Biochemist: The target is a bacterial VapC family toxin from a type II toxin-antitoxin system: MRLLLDTHVLLWAAGEPEKLSKTARSLLVDESNVLFFSSASIWEIVIKRGLGRDDFKVDPLRLRKMLVTNGYTEISVTSDHALAVDGLPLLHKDPFDRILLAQARSEGFSLVTSDEQLMKYGEGIISASADTQSGCGT

The starting nanobody, numbered sequentially along its chain, is: QVQLVESGGGLVQPRGSLRLSCAASGFGLIWSVVSWYRQAPGKEREMVSTIIVRLGKTNYSDSVKGRFTISRDNAKNTVYLHMNSLKPEDTAVYYCNAESLFGDPWGQGTQVTVSS

This is the structural model for those sequences.
């Protein structure tokens, strides 16, 4: 599969993998999957780190280096991606999540996300945080 | 809070074998580049082997190619150095290092001694 990871999934995969569901971890370690990250996620981290957000306290330069070393492919935000956001229903208001979804759809990628509100868009979205069966059994 | 602990060092005869372990706590090795280094008395620390853990991509110094193998165990959050055909020249303190998001920790080192 060709997988675009949302910003929190990138941060979890790189630093807090225990927050990923077992299903999400399996997708990320499967070498047959091609993993992508957006320059928009790097920009989101720079902004939110500057605002003092606890969940964004990482060095974005080091994160980018580590992602590339681990075989992730960076995708740039194009004007076609930005224009594609206009076609999304207003079900979610975070502009970073909206551009990531627009990129994923434009490129034919599946978006892996921790945000349950993005699941409302339906097509091509994989939940990273649905770990309820883990809690019911060993 | 990120920590690496080496183990498996000891005294071994020439042409013998040892397996070193590098176990991580406080972070996952799967998103790391793990390297083994060694330092003999009076010499500079030198790279022995490297693994990009997620990809399984390995590299070896010329002095250990064909004799040493680096491997990983995802379930144990551990990287191994399998050392075969050991020579007296392999006598050193062996260190593991990880490049990770939150730092580049080093282990404390484990002594490998290949007798006479």
């Amino acid at each position: 599969m060709r997988l675009l990871l949302d910003t929190h999934v990138l941060l979890w995969a790189a630093g807090e993998p225990e927050k990923l569901s077992k299903t999400a971890r399996s997708l990320l370690v499967d070498e047959s999957n091609v993993l992508f990250f957006s320059s928009a996620s790097i920009w989101e981290i720079v902004i939110k780190r500057g605002l003092g957000r606890d969940d964004f306290k990482v060095d974005p330069l080091r994160l980018r280096k580590m992602l590339v070393t681990n075989g992730y492919t960076e995708i740039s935000v194009t004007s076609d991606h930005a224009l594609a956001v206009d076609g999304l229903p207003l079900l979610h208001k975070d502009p970073f999540d909206r551009i990531l979804l627009a990129q994923a759809r434009s490129e034919g990628f599946s978006l892996v996300t921790s945000d349950e509100q993005l699941m409302k868009y339906g097509e091509g979205i994989i939940s990273a945080s649905a770990d309820t069966q883990s809690g019911c059994g060993t | 809070q990120v920590q690496l602990v080496e183990s498996g060092g000891g005294l071994v005869q020439p042409r013998g074998s040892l397996r070193l372990s590098c176990a991580a706590s406080g972070f996952g090795l799967i998103w790391s580049v793990v390297s083994w280094y060694r330092q003999a008395p009076g010499k500079e620390r030198e790279m022995v082997s490297t693994i990009i853990v997620r990809l399984g991509k390995t590299n070896y110094s010329d002095s250990v190619k064909g004799r040493f193998t680096i491997s990983r165990d995802n379930a144990k959050n551990t990287v191994y150095l399998h050392m075969n055909s050991l020579k007296p020249e392999d006598t050193a303190v062996y260190y593991c290092n990880a490049e990770s998001l939150f730092g580049d920790p080093w282990g404390q080192g484990t002594q490998v001694t290949v007798s006479s």

Structural biologist: The structures and all effects on binding here are computed predictions, not laboratory measurements.

Biochemist: Is changing Arg54 to Leu, in the binder's CDR2, a predicted improvement over the starting design?

Structural biologist: No, it's a large step backward. The arginine hydrogen-bonds to the backbone of target Leu28 and Asn70 and rests against Leu35. With leucine, no reliable binding pose emerges. A branched, greasy side chain may fit poorly beside those polar backbone groups.

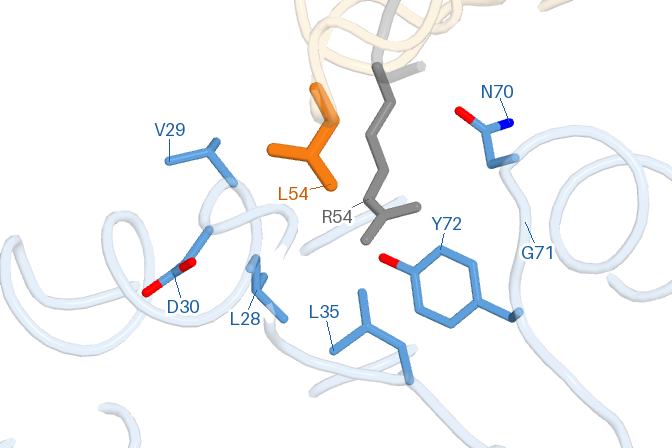
Arg54 to Leu near target Leu28, Leu35 and Asn70, with the old side chain gray, the new one orange and target residues blue. Throughout, dashed lines are the polar contacts of just the one model drawn; the description keeps to bonds found in a majority of the models.

Biochemist: What is the expected effect on affinity of Leu55 to Tyr, next door?

Structural biologist: A large decrease. The leucine lies against target Asn70 and Gly71, where a helix gives way to a loop. The tyrosine variant has no dependable placement, so I can only infer that the ring is too bulky there.

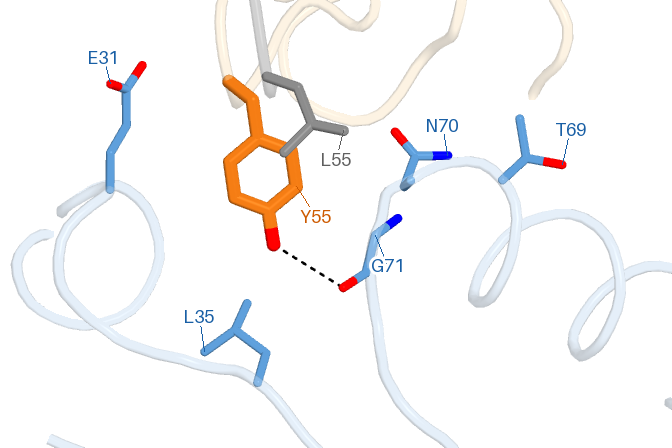
Leu55 to Tyr, with target Asn70 and Gly71.

Biochemist: Up, down or flat: how does Gly103 to Asp, in CDR3, affect predicted binding?

Structural biologist: Flat. Both residues only graze target Arg62, so the added negative charge finds no salt bridge. Binder Leu101 loses contact with target Val58 at no evident cost.

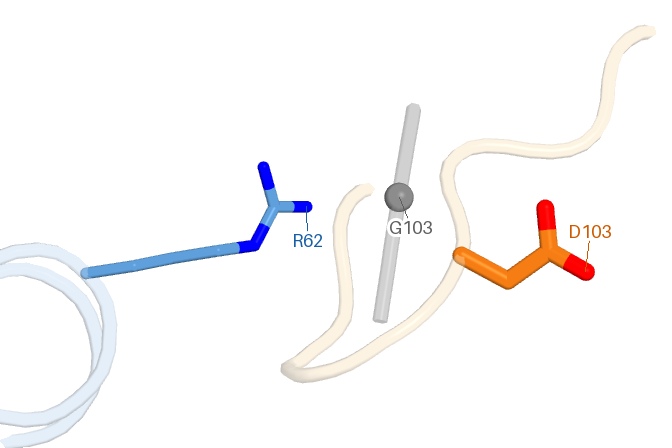
Gly103 to Asp, with target Arg62.

Biochemist: Is Gly28 to Gln, in CDR1, predicted to gain or lose affinity?

Structural biologist: Likely neither. Glutamine settles against target Pro17, which glycine hardly reaches, but binder Leu101 comes away from target Met66. The two effects may cancel.

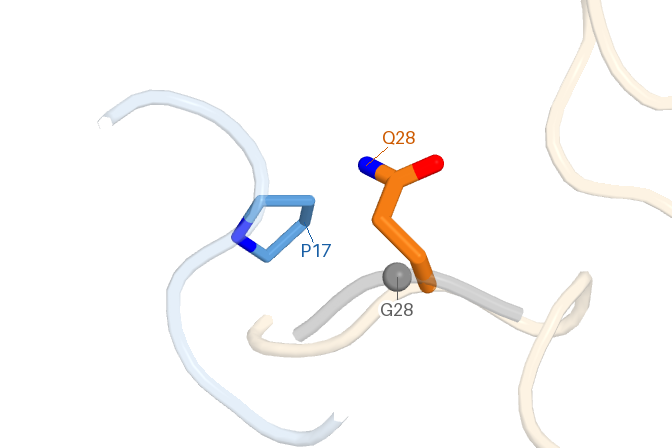
Gly28 to Gln, with target Pro17.

Biochemist: Is the variant with Ile52 to Asn, in CDR2, predicted to be the better binder?

Structural biologist: No, predicted worse. Packing against target Thr69 is replaced by a hydrogen bond to its backbone. Elsewhere, binder Ile30 leaves target Val29, framework Arg72 loses its salt bridge to target Glu31, and binder Leu101 loses its backbone hydrogen bond to target Arg62. The nonpolar side chain may help seat the whole binder.

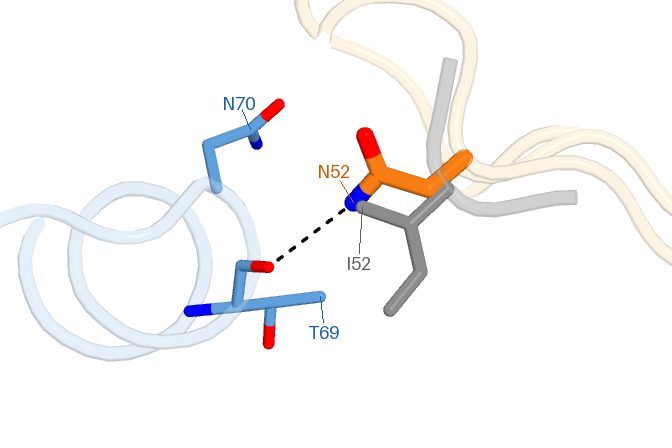
Ile52 to Asn, with target Thr69 and Asn70.

Biochemist: Would Trp31 to Met, in CDR1, be expected to bind better or worse than the starting design?

Structural biologist: Better, so it becomes the best design so far. Tryptophan contacts target Ala13, Ala14, Pro17, Leu28 and Tyr72, and hydrogen-bonds to the Ala13 backbone. Methionine keeps both alanines and a backbone hydrogen bond to target Asn70, trading the rest for Met66 and Leu67. Binder Arg54 also picks up target Tyr72. A slimmer side chain seems to fit more comfortably between these hydrophobic helix faces.

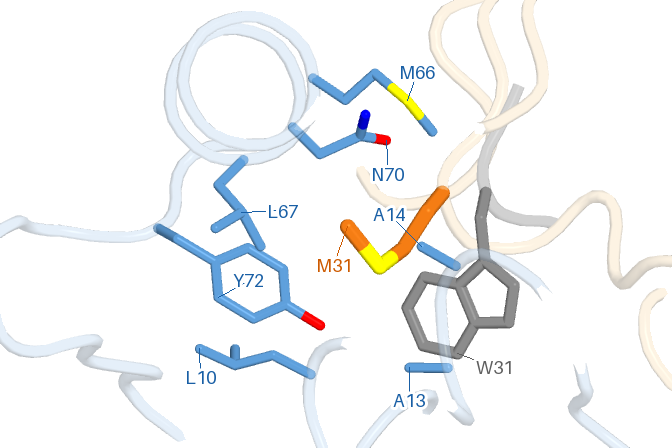
Trp31 to Met, with target Ala13, Ala14, Met66 and Leu67.

Biochemist: With Met31 in place, does Asp104 to Lys, in CDR3, improve predicted binding?

Structural biologist: No, it's a step backward. Aspartate forms a salt bridge with target Arg62, whereas lysine makes no lasting contact. Target Tyr72 also switches partners from binder Arg54 to Met31. Placing a positive charge near the arginine is a plausible cause of the decline.

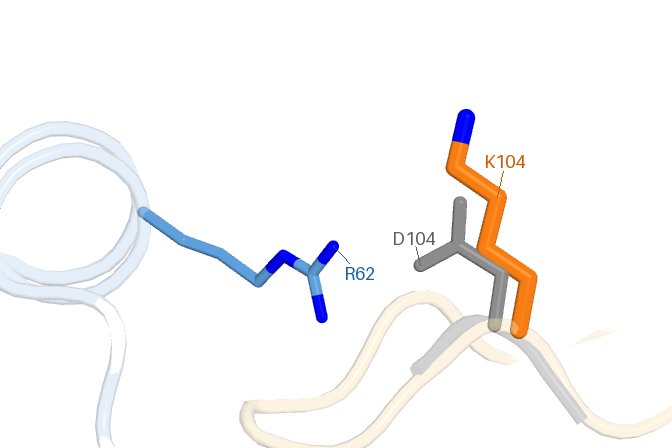
Asp104 to Lys, with target Arg62.

Biochemist: What should Arg54 to Gly do to affinity?

Structural biologist: An increase is predicted, and we keep this change. Arginine's contacts with target Leu35 and Tyr72 go, as does its hydrogen bond to Asn70, which glycine only brushes. Binder Gly28 gains a backbone-to-backbone hydrogen bond with target Gly15, and binder Ile30 moves from target Val29 to Pro17. Target Asn70 gains packing from binder Met31 and loses it from Ile52.

Removing the side chain may let the loops settle differently. That suggests leucine's trouble was its shape more than the missing hydrogen bonds, although that variant still had Trp31.

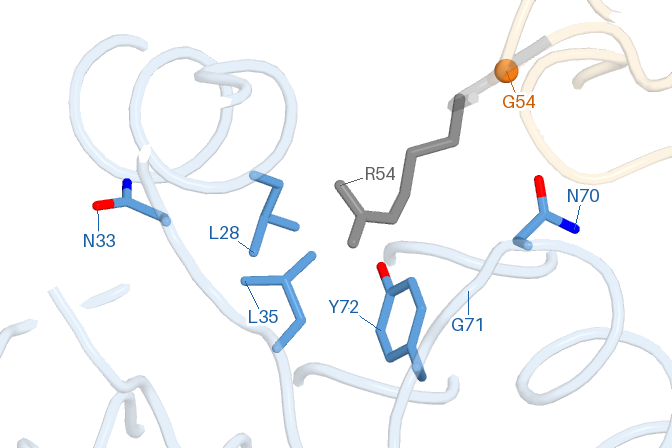
Arg54 to Gly, with target Leu35, Asn70 and Tyr72.

Biochemist: Does Ile30 to Met, in CDR1, send predicted binding up, down or neither?

Structural biologist: Up, and Met30 is carried forward. Isoleucine touches only target Pro17, while methionine also reaches Ala13, Arg25 and Leu28. Its longer, unbranched chain probably covers more of this largely nonpolar patch.

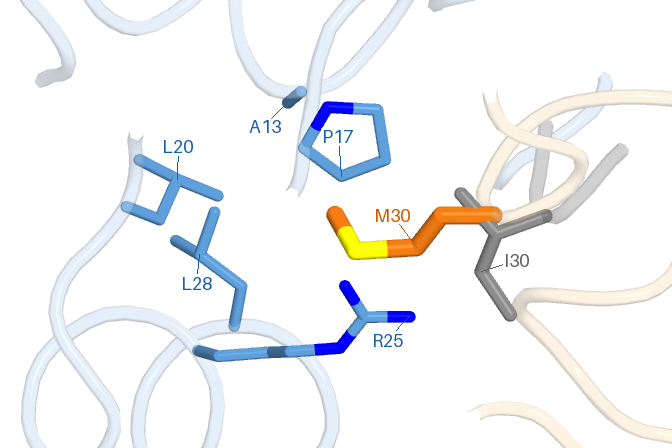
Ile30 to Met, with target Ala13, Pro17, Arg25 and Leu28.

Biochemist: Is Leu55 to Ile likely to gain or lose affinity?

Structural biologist: Affinity is predicted to hold, so leucine stays. Both isomers lean on target Asn70, and the position of the branch appears to matter little.

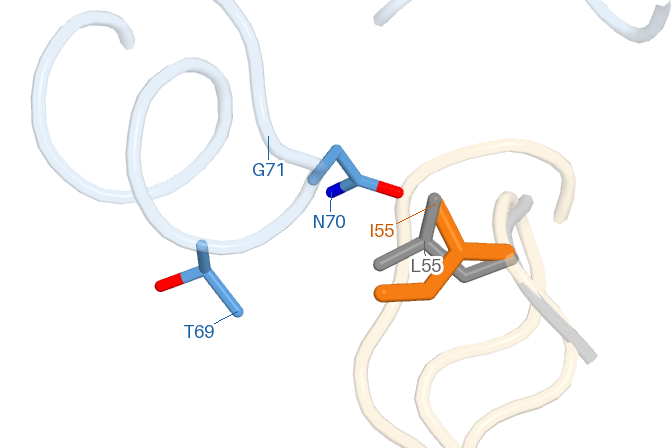
Leu55 to Ile, with target Asn70.

Biochemist: Does Met31 to Phe make a better predicted binder than the best design so far?

Structural biologist: No, a far worse one. Phenylalanine meets the same target residues: Ala13, Ala14, Met66, Leu67, Asn70 and Tyr72. However, binder Gly28 loses its hydrogen bond to target Gly15, and binder Met30 loses target Leu28. A rigid ring may displace the rest of CDR1, which fits methionine outdoing tryptophan, but these losses hardly explain so large a drop.

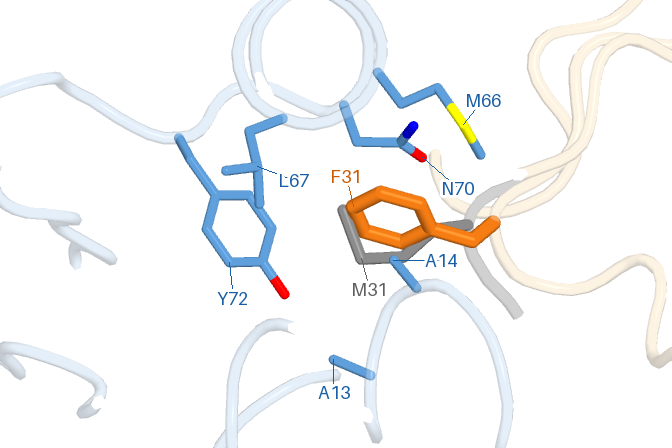
Met31 to Phe, with target Ala13, Ala14, Met66, Leu67, Asn70 and Tyr72.

Biochemist: Take Leu29 to Ile, Met31 to Leu, Leu55 to Ile and Leu101 to Val together. Would that variant bind better or worse?

Structural biologist: Better, by prediction, and all four are carried forward. Binder position 29 makes no stable contact either way, and position 55 stays on target Asn70. Leu31 keeps most of methionine's packing but gives up target Met66 and the backbone bond to Asn70. In CDR3, Val101 retains target Ala14, Leu63 and Met66, drops Gly15 and Val58, and adds a backbone hydrogen bond to Arg62.

Target Asn70 gains packing from binder Ile52 and a hydrogen bond from the Gly54 backbone. Binder Gly28 shifts its bond from target Gly15 to Ala14, while Met30 lets go of target Pro17 and Leu28. Compact side chains may seat the loops better, but no single change can take the credit. Only Ile55 appears alone, and there it is neutral.

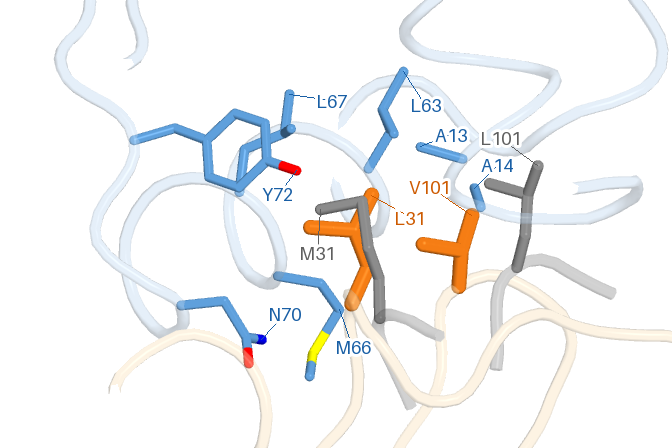
Met31 to Leu and Leu101 to Val, with target Ala13, Ala14, Leu63, Met66, Leu67, Asn70 and Tyr72.

Biochemist: Is combining Phe27 to Ala, Ser32 to Asp, Ile52 to Leu and Gly103 to Pro a predicted improvement?

Structural biologist: No, it's a major setback, with no credible pose. Beforehand, Ile52 rests on target Thr69 and Asn70. The others make only glancing contacts: Phe27 with target Ala14 and Gly15, Ser32 with Met66 and Asn70, and Gly103 with Arg62. Losing the ring could loosen CDR1, aspartate could bury a charge, leucine could disturb packing, and proline could distort CDR3. These possibilities can't be separated here.

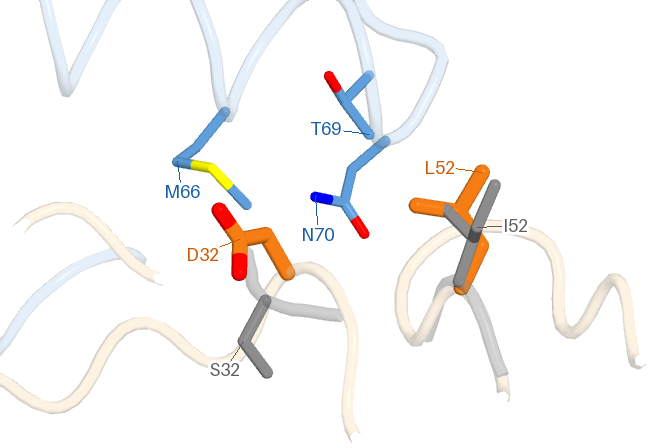
Ile52 to Leu and Ser32 to Asp, laid onto the earlier design's pose, with target Met66, Thr69 and Asn70.

Biochemist: What effect on affinity is expected from Ser32 to Ala alone, in CDR1?

Structural biologist: None to speak of. Like serine, alanine just skims target Met66 and Asn70, so the hydroxyl seems dispensable. Serine stays.

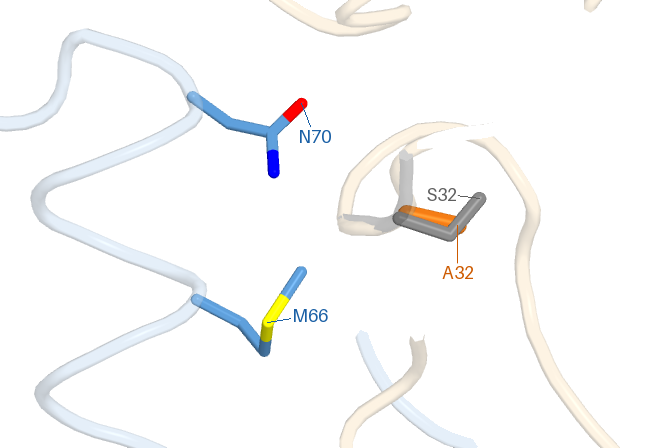
Ser32 to Ala, with target Met66 and Asn70.

Biochemist: And Asp104 to Thr: is predicted binding up, down or flat?

Structural biologist: Flat, so aspartate stays. The salt bridge to target Arg62 dwindles to a faint contact, but the backbone of binder Gly103 now hydrogen-bonds to that arginine, perhaps compensating. Lysine's penalty therefore probably reflects more than a lost salt bridge.

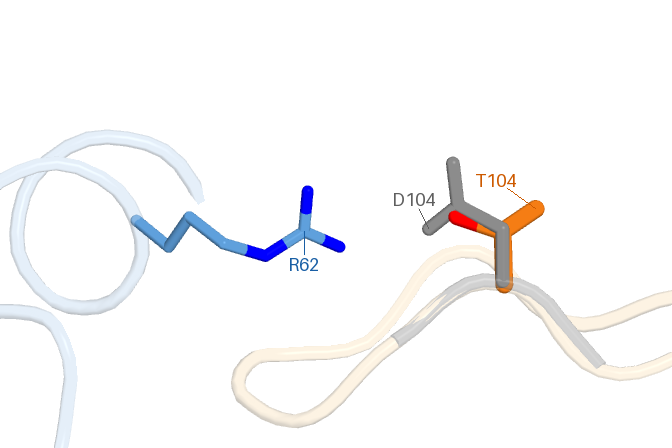
Asp104 to Thr, with target Arg62.

Biochemist: Which design is best overall?

Structural biologist: The one with Ile29, Met30, Leu31, Gly54, Ile55 and Val101. It has a confidently modelled interface and is predicted to bind far better than the starting design: QVQLVESGGGLVQPRGSLRLSCAASGFGIMLSVVSWYRQAPGKEREMVSTIIVGIGKTNYSDSVKGRFTISRDNAKNTVYLHMNSLKPEDTAVYYCNAESVFGDPWGQGTQVTVSS

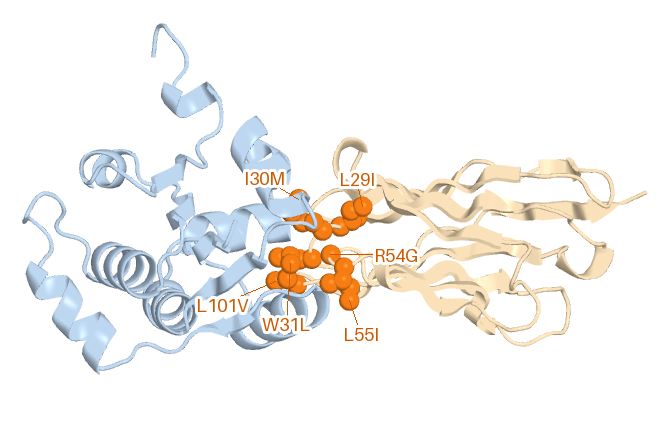
The final complex, with the target pale blue, the binder pale orange and side chains that differ from the start as orange spheres.

Biochemist: So what does this target want from a binder?

Structural biologist: The predictions favor moderately sized aliphatic side chains against its helices. Binder Leu31 covers target Ala13, Ala14, Leu67, Asn70 and Tyr72, with Met30 alongside on Ala13. Binder Val101 covers target Ala14, Leu63 and Met66, with Phe102 reaching Gly15 and Val58. Around target Thr69 and Asn70, they favor isoleucine at binder position 52, glycine at 54, and leucine or isoleucine at 55.

Backbone hydrogen bonds from binder Gly28, Gly54, Ser100 and Val101 complete the fit. Salt bridges pair binder Arg72 with target Glu31, binder Glu99 with target Lys65, and binder Asp104 with target Arg62, though threonine serves about as well at 104.

The predictions argue against aromatic rings at binder positions 31 and 55, leucine at 54, asparagine at 52, and lysine beside target Arg62.